# Designing a nanobody for a tryptophan-lined helix on a *Pantoea* CdiA toxin domain

The awkward thing about this site is that it asks for two kinds of chemistry at once. The target is the RNase A-like C-terminal toxin domain of a CdiA protein from *Pantoea*. One side of the site is a helix with large, greasy side chains. Next to it lie a polar loop and strands carrying several charges. A binder has to cover the greasy part without leaving charges badly matched nearby.

All structures and effects below are computed predictions, and no experiment has confirmed any of them.

Target sequence: MARPPNAISSFTNIDMAEKSVSDAIKVNKEWIKIWAASRPGHNLNIKYDTGKAIGYSLFRGSQKLTPATKVKVVLKYELYNGKPYYILTAFPEV

Starting nanobody: DVQLVESGGGLVHPGGSLRLSCAASGRTSRIKIMGWFRQAPGKDREFVAAISWSSDLTYYADSVQGRFTISRDNDKNSVYLQMNSLKPEDTAVYYCAASKSVGDLEDESFYSYWGRGTQVTVSS

Predicted structure:
């Protein structure tokens, strides 16, 4: 365990998490397509700025929550039932 | 086996423009992504922009979105960075980089090939 994270973040609720992740995938569909076509041995990180508060972050050394409008989604390549990837994790980001 | 050579850097006043070029040579057929990074004195190297080699799909750092444009010319094995509305905080050495993979475009460890860099200085 080398170092603690710079921030801890959380979505406001499950509905916002699902919507923002879905939108991030839609906006990045062409990057996802070219990534998956290479049959990669590594993940794809995508981002999307929703323009509205979908969660918050608590930065190291701060006592205040910062509203987050961006979502980051990590995709893992794994060909299963004709689908080339799944969502490994997602989190809000300022 | 891939060599990247940047050019077009220089000194410009705030609000000005510069166009950087990066010529790729050698075994370029496996390149998937071309990108630009920059490093200001005393700071970590940071992502600027990337473009898919097989399409015109682009990706920009937030700090340059709307001011910088990355483009490519397959006939010349080159990528370009048009930098408009330059600010003093854009002062840095700019590096061309290439990757054989599509992944975390902002992570410099994902890029296998690097140019020597070209200095851009924005000062009044």
């Amino acid at each position: 365990m080398a170092r603690p994270p710079n921030a801890i973040s959380s979505f406001t609720n499950i509905d916002m998490a699902e919507k923002s992740v879905s939108d991030a995938i839609k906006v990045n569909k062409e990057w996802i397509k070219i990534w998956a076509a290479s049959r990669p041995g590594h993940n794809l990180n995508i981002k999307y700025d929703t323009g509205k508060a979908i969660g918050y972050s608590l930065f190291r050394g701060s006592q205040k929550l910062t509203p987050a409008t961006k979502v980051k989604v990590v995709l893992k390549y794994e060909l299963y039932n004709g689908k080339p990837y799944y969502i490994l994790t997602a989190f809000p980001e300022v | 086996d891939v060599q990247l050579v940047e050019s077009g850097g220089g000194l410009v006043h705030p609000g000005g423009s510069l166009r950087l070029s990066c010529a790729a040579s050698g075994r370029t057929s496996r390149i998937k992504i071309m990108g630009w990074f920059r490093q200001a004195p005393g700071k970590d190297r940071e992502f600027v922009a990337a473009i898919s080699w097989s399409s015109d799909l682009t990706y920009y750092a937030d700090s340059v979105q709307g001011r910088f444009t990355i483009s490519r010319d397959n006939d010349k094995n080159s990528v370009y960075l048009q930098m408009n509305s330059l600010k003093p905080e854009d002062t840095a050495v700019y590096y061309c980089a290439a990757s054989k993979s599509v992944g975390d475009l902002e992570d410099e460890s994902f890029y296998s090939y690097w140019g020597r860099g070209t200095q851009v200085t924005v000062s009044s």

Residue numbers simply count along each chain, so they are not a standard antibody scheme.

In the starting model, the binder's Ile33, Ser52, Leu57, Tyr59, Val102 and Leu105 all pack on the target's Trp31. The binder's Phe110 packs on the target's His42, and Asp104 hydrogen-bonds to the target's Asn45. Asp62 and Glu106 form salt bridges with target lysines.

## CDR2 and CDR3 over Trp31

The first variant combines three mutations: leucine 57 to aspartate, tyrosine 59 to glutamine and leucine 105 to tyrosine. It is predicted to impair binding, so the parent sequence stays as it is. In the parent, Leu57 lies against the target's Glu30, Trp31 and Ile34, Tyr59 against Trp31 and Lys47, and Leu105 against Trp31. The variant's own placement is too uncertain to read new contacts. One likely factor is charge, since Asp57 would put a negative group near Glu30.

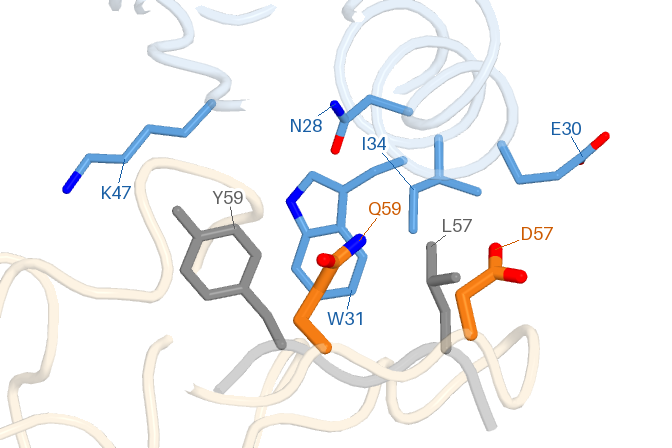
Leucine 57 to aspartate and tyrosine 59 to glutamine near the target's Glu30, Trp31, Ile34 and Lys47, with old side chains gray, new ones orange and target residues blue. The close-ups each come from a single predicted structure, whose polar contacts are dashed; some don't hold up in repeat predictions, and the text doesn't count them.

## The polar edge at His42 to Asn45

Here serine 101 becomes lysine and phenylalanine 110 becomes tryptophan. The pair is predicted to improve binding and becomes the new parent sequence. Ser101 hardly meets the target's His42, whereas Lys101 packs against it, and Trp110 keeps the contact Phe110 had there. Elsewhere, Gly103 gains a backbone-to-backbone hydrogen bond with Asn45 and Asp104 a salt bridge with Lys72. In exchange, Asp62 loses its salt bridge with Lys47 and sits near the like-charged Asp49, and Val102 loses Ile34. The larger side chains probably offer His42 more surface, though the two mutations are not separated.

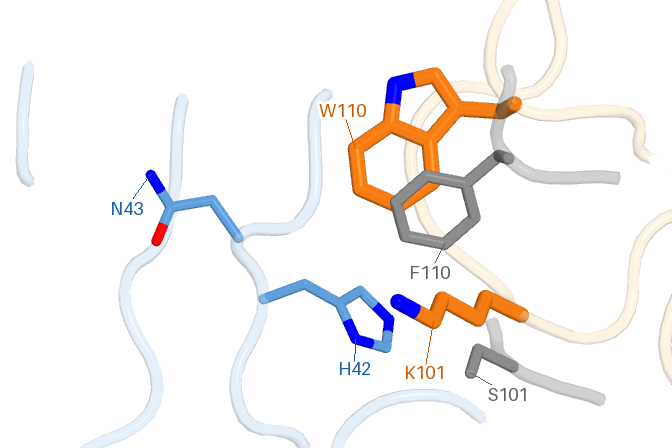
Phenylalanine 110 to tryptophan and serine 101 to lysine beside the target's His42 and Asn43.

Threonine 58 to arginine, lysine 101 to valine and glycine 103 to asparagine are then tried together. This variant is predicted to impair binding and is dropped. Arg58 makes only slight contact with the target's Trp31, as Thr58 does, and Val101 still packs on His42. Asn103 packs on Leu44 and hydrogen-bonds to Asn45 and to the backbone of Asn43 and Asn45. Yet Asp104 loses its hydrogen bond to Asn45, and Trp110 loses His42. The new polar contacts probably don't repay those losses.

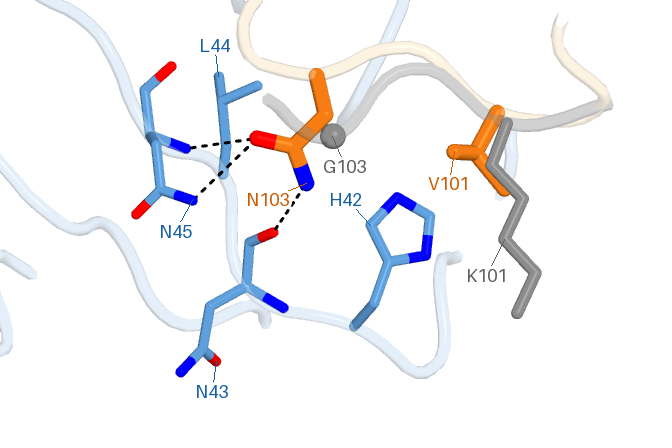
Glycine 103 to asparagine and lysine 101 to valine near the target's His42, Asn43, Leu44 and Asn45.

## CDR1 and CDR2 across the helix

The following variant carries methionine 34 to valine, serine 52 to histidine and serine 99 to glycine. It is predicted to improve binding, and all three mutations are carried forward. Ser52 packs only on the target's Trp31, while His52 reaches both Trp31 and Ile34. Positions 34 and 99 have no steady contact with the target before or after, and Val102 loses Trp35. Histidine's larger aromatic side chain plausibly suits this surface better than serine's small polar one, but the share owed to the other two mutations is unknown.

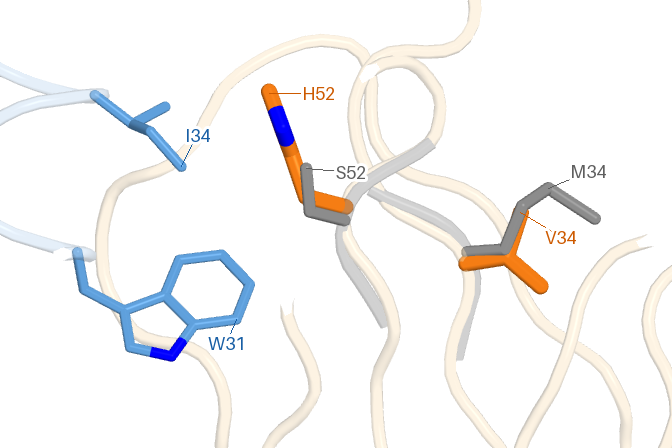
Serine 52 to histidine and methionine 34 to valine near the target's Trp31 and Ile34.

Tyrosine 59 to arginine comes with leucine 105 to alanine. Together they are predicted to impair binding strongly, and the parent sequence is kept. Arg59 still packs on the target's Trp31 and adds a hydrogen bond to Asn28, while Ala105 also stays on Trp31. Val102 picks up Ile34 and Trp35, and Gly103's backbone now bonds to Trp31. Against that, His52 loses Trp31, Thr58 loses its backbone hydrogen bond to Trp31, and Gly103 loses its backbone pairing with Asn45. Alanine's smaller greasy surface may be part of the cost.

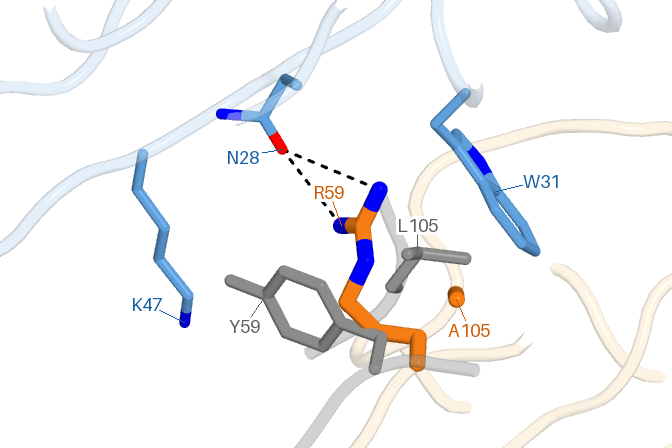
Tyrosine 59 to arginine and leucine 105 to alanine near the target's Asn28, Trp31 and Lys47.

Another variant joins leucine 57 to proline, threonine 58 to glycine and glycine 103 to lysine. Binding is predicted to be strongly impaired, so none is kept. The parent has Leu57 on the target's Glu30, Trp31 and Ile34, a backbone hydrogen bond from Thr58 to Trp31, and the Gly103 pairing with Asn45. The model doesn't settle on a reliable placement for the variant, so the contacts cannot say which mutation matters most.

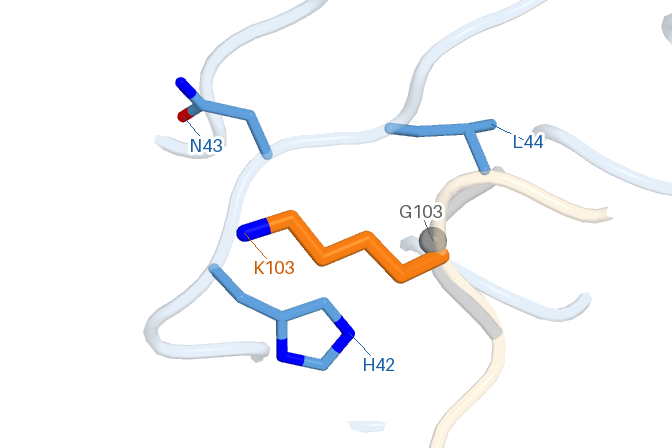
Glycine 103 to lysine near the target's His42, Asn43 and Leu44.

Next, tyrosine 59 changes to isoleucine and glycine 103 to glutamine. This pair, too, is predicted to impair binding by a large margin, and the parent stands. Ile59 remains packed on the target's Trp31. Gln103 keeps the backbone pairing with Asn45 and adds packing on His42, but Trp110 loses His42 and Thr58 loses its backbone bond to Trp31. Perhaps the bulkier Gln103 crowds Trp110 away from His42.

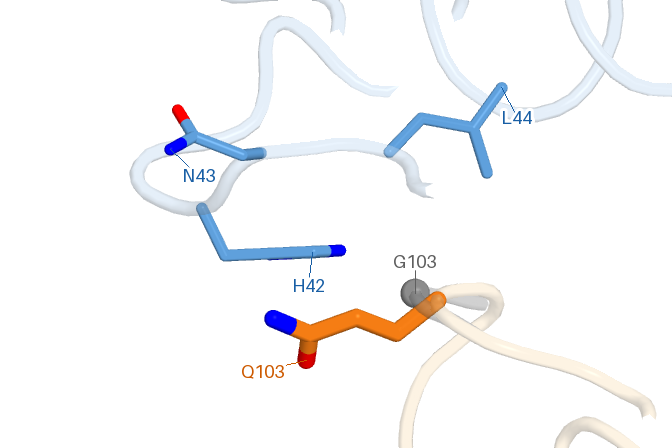
Glycine 103 to glutamine near the target's His42, Asn43 and Leu44.

Tyrosine 59 to phenylalanine is paired with valine 102 to alanine. The result is predicted to impair binding strongly and is set aside. Phe59 packs on the target's Trp31 just as Tyr59 does. Ala102 holds Trp31 and the backbone hydrogen bond to His42, and even adds Trp35. Gly103 exchanges its backbone pairing with Asn45 for a backbone bond to Trp31, and Thr58 loses its own bond there. Asp104 gains a hydrogen bond to the backbone of Asn45 but loses its salt bridge with Lys72, and that lost pairing of opposite charges is a plausible part of the penalty.

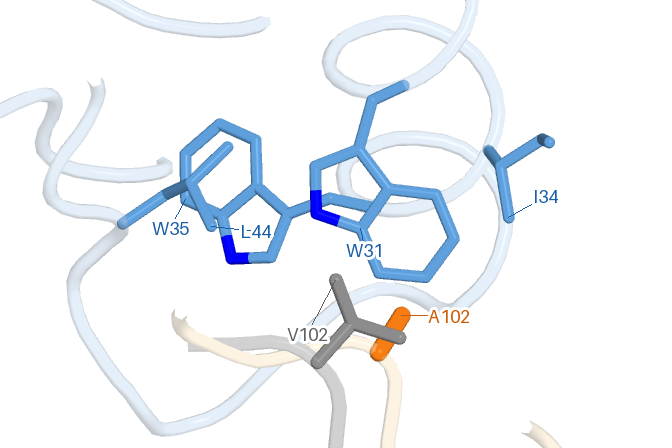
Valine 102 to alanine near the target's Trp31, Ile34, Trp35 and Leu44.

With isoleucine 33 to valine, histidine 52 to asparagine and leucine 105 to proline, three residues facing Trp31 change at once. The variant is predicted to impair binding strongly, leaving the parent unchanged. Ile33, His52 and Leu105 all pack on the target's Trp31 in the parent, and His52 also meets Ile34. The variant's pose is too doubtful to show what replaces them. Losing histidine's aromatic ring may contribute, but the mutations cannot be told apart.

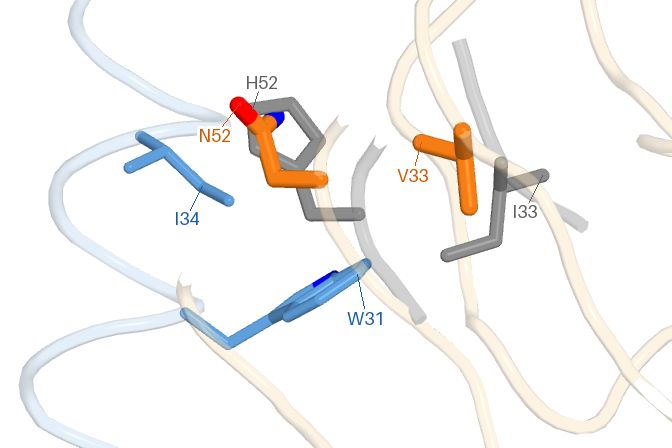
Histidine 52 to asparagine and isoleucine 33 to valine near the target's Trp31 and Ile34.

## CDR1 beside Ile34, with its CDR2 and CDR3 neighbours

Lysine 32 to leucine is now combined with isoleucine 33 to valine. This variant is predicted to improve binding, and both mutations enter the parent sequence. Lys32 has no steady contact with the target, but Leu32 packs on Ile34. Val33 keeps the packing on Trp31 that Ile33 had, while Leu57 loses Ile34. A greasy side chain at 32 probably suits Ile34 better than a charged one.

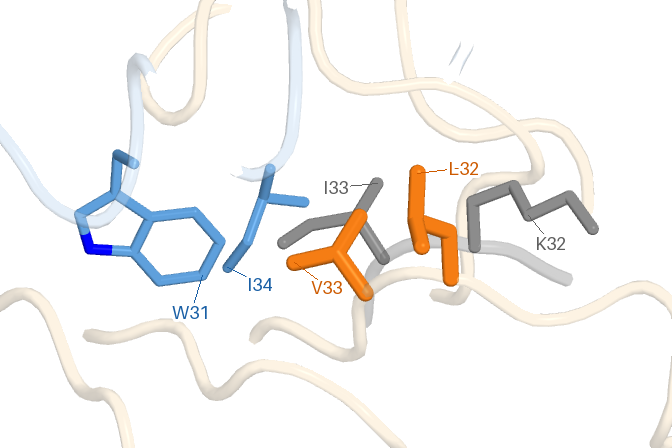
Isoleucine 33 to valine and lysine 32 to leucine near the target's Trp31 and Ile34.

Leucine 57 to asparagine is tested with glycine 103 to leucine. Binding is predicted to be strongly impaired, and the parent sequence is retained. Leu57 packs on the target's Glu30 and Trp31, and Gly103 pairs with Asn45 through the backbone. The variant has no dependable placement to compare. Polar asparagine is likely a poorer partner for Trp31 than leucine, although the change at 103 may matter as much.

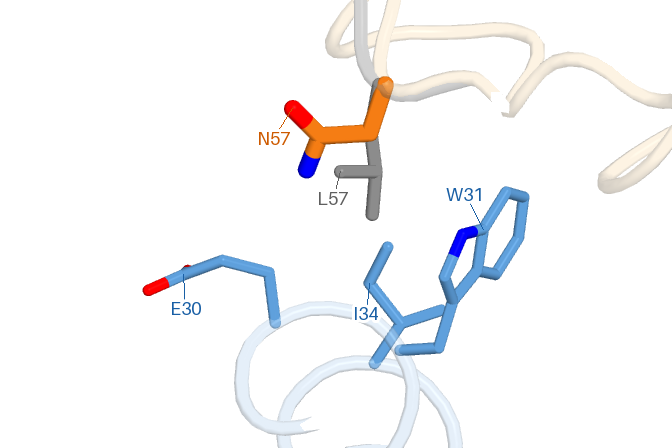
Leucine 57 to asparagine, with the variant laid onto the earlier design's pose, near the target's Glu30, Trp31 and Ile34.

The next trio is leucine 32 back to lysine, histidine 52 to methionine and valine 102 to glycine. It is predicted to impair binding strongly and goes no further. In the parent, Leu32 packs on the target's Ile34, His52 on Trp31 and Ile34, and Val102 on Trp31 with a backbone hydrogen bond to His42. How the variant sits is unclear. Glycine at 102 has no side chain to cover Trp31, which may be one cause among three.

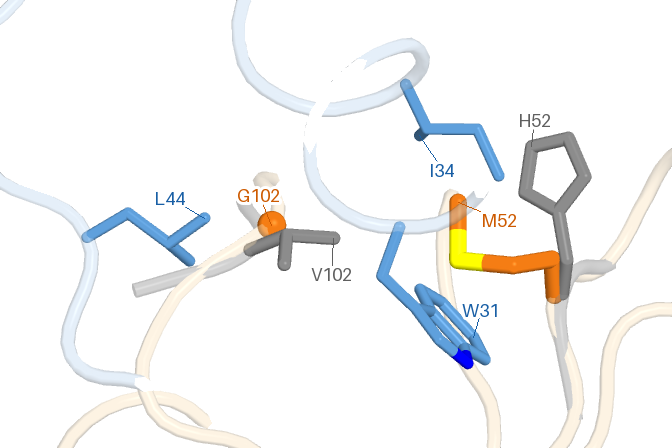
Valine 102 to glycine and histidine 52 to methionine, with the variant laid onto the earlier design's pose, near the target's Trp31, Ile34 and Leu44.

Valine 102 to isoleucine and leucine 105 to proline form another pair. They are predicted to impair binding strongly, so the parent stays in place. Ile102 gains the target's Ile34 and Trp35 while keeping Trp31 and the backbone bond to His42, and Pro105 still packs on Trp31. Leu57 gains Ile34, and Gly103 a backbone bond to Trp31. But Leu32 loses Ile34, His52 loses Trp31 and Thr58 loses its backbone bond to Trp31. The larger Ile102 may be displacing its neighbours.

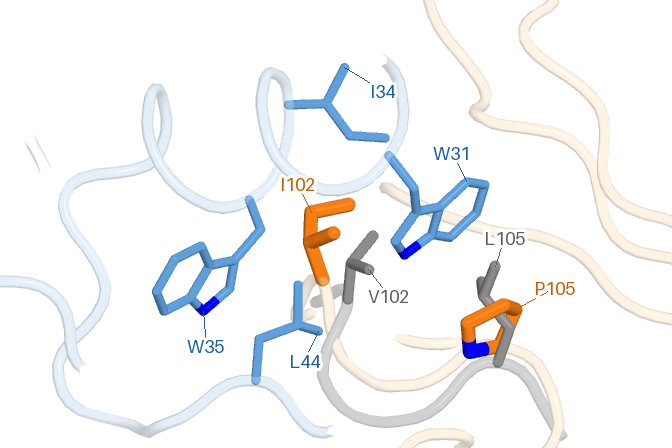
Valine 102 to isoleucine and leucine 105 to proline near the target's Trp31, Ile34, Trp35 and Leu44.

Leucine 32 to tyrosine joins valine 102 to tryptophan. Again the prediction is strongly impaired binding, and neither mutation is adopted. The parent's Leu32 sits on the target's Ile34, and its Val102 on Trp31. No trustworthy pose shows where the new rings go. Tryptophan is far larger than valine and may simply not fit.

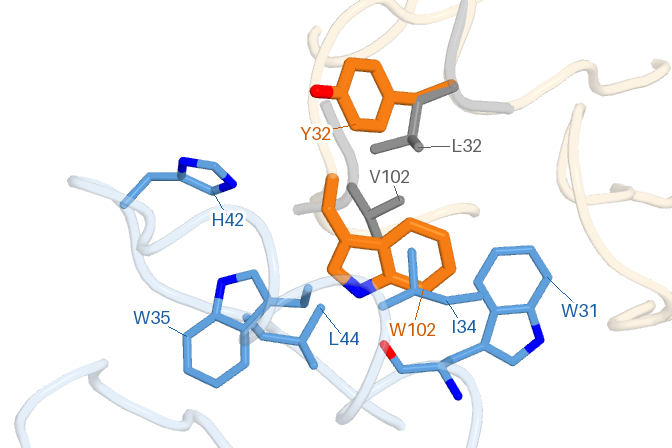
Valine 102 to tryptophan and leucine 32 to tyrosine, with the variant laid onto the earlier design's pose, near the target's Trp31, Ile34, Trp35, His42 and Leu44.

In the following variant, valine 33 becomes alanine, glycine 103 serine and tryptophan 110 histidine. It is predicted to impair binding strongly and is rejected. The parent uses Val33 against the target's Trp31, Gly103 for backbone pairing with Asn45, and Trp110 against His42. The variant's contacts can't be read with confidence. Smaller side chains at 33 and 110 probably leave less surface for packing.

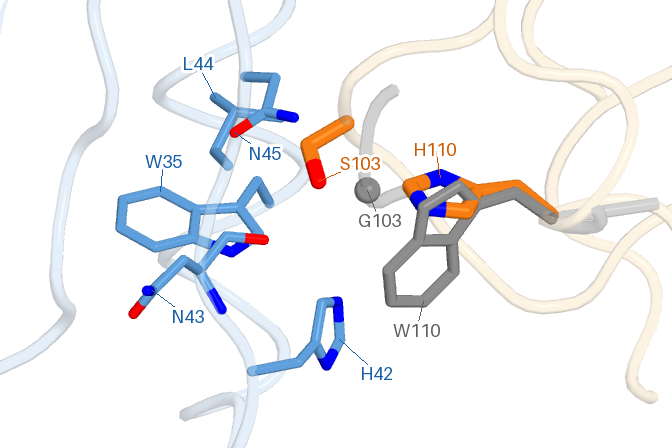
Glycine 103 to serine and tryptophan 110 to histidine, with the variant laid onto the earlier design's pose, near the target's Trp35, His42, Asn43, Leu44 and Asn45.

## The CDR2 base and the CDR3 tip

Isoleucine 51 to methionine accompanies histidine 52 to asparagine. The two are predicted to impair binding, and the parent is unchanged. Met51 grazes the target's Trp31 as Ile51 does, and Asn52 still packs on Trp31 and Ile34. These contacts don't explain the drop.

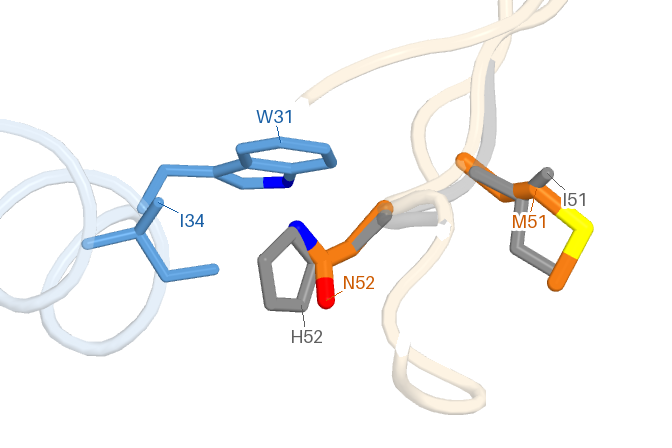
Histidine 52 to asparagine and isoleucine 51 to methionine near the target's Trp31 and Ile34.

Aspartate 104 to arginine is paired with leucine 105 to isoleucine. This variant is predicted to impair binding strongly, and the parent sequence remains. The binder shifts to a different pose, in which Arg104 has no steady contact and Ile105 packs on the target's Glu30 and Trp31. Asp104 had held Asn45 and a salt bridge with Lys72. Reversing its charge probably turns attraction to Lys72 into repulsion.

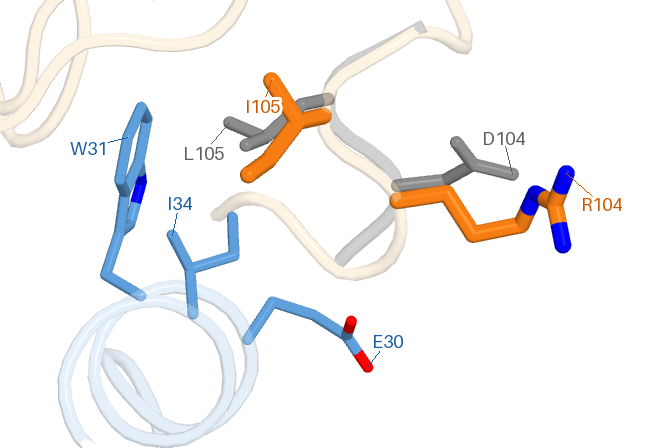
Leucine 105 to isoleucine and aspartate 104 to arginine, with the old binder laid onto the new pose, near the target's Glu30, Trp31 and Ile34.

## The whole interface

The overall best is therefore the parent with leucine 32, valine 33, valine 34, histidine 52, glycine 99, lysine 101 and tryptophan 110. Its binding is predicted to be much improved over the starting nanobody.

Final nanobody: DVQLVESGGGLVHPGGSLRLSCAASGRTSRILVVGWFRQAPGKDREFVAAIHWSSDLTYYADSVQGRFTISRDNDKNSVYLQMNSLKPEDTAVYYCAAGKKVGDLEDESWYSYWGRGTQVTVSS

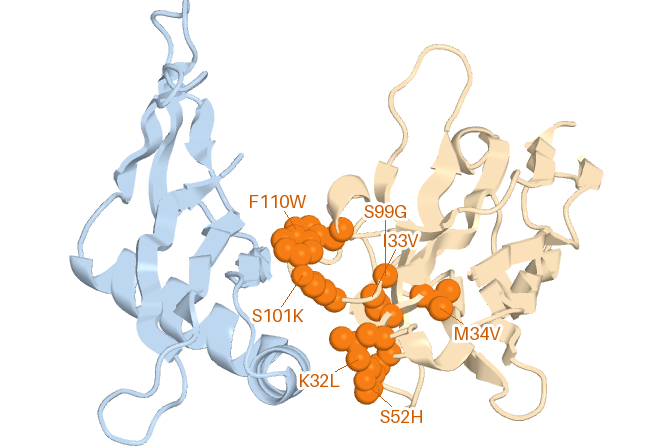
The whole final complex, with the target pale blue, the binder pale orange and the side chains that differ from the start shown as orange spheres.

For this target, the predictions favor a greasy, well-fitted cover over Trp31 and Ile34. On the binder, that means leucine at 32, valine at 33, histidine at 52, and leucine at 57 and 105. Tyrosine at 59 and valine at 102 also belong to this cover: every replacement tried at either fares worse, whether smaller or larger at 102, though always alongside other mutations.

At the polar edge, they favor lysine 101 and tryptophan 110 against His42, glycine 103 for backbone pairing with Asn45, and aspartate 104 facing Asn45 and Lys72. Glu106, never varied, keeps its salt bridge with Lys47.

The things to avoid are a charged or polar residue at 57, side chains added at 103, and a positive charge at 104. Since mutations always arrive in groups, these are leanings for each position, not isolated effects. A new contact is also no guarantee: several variants gain some and are still predicted to bind worse.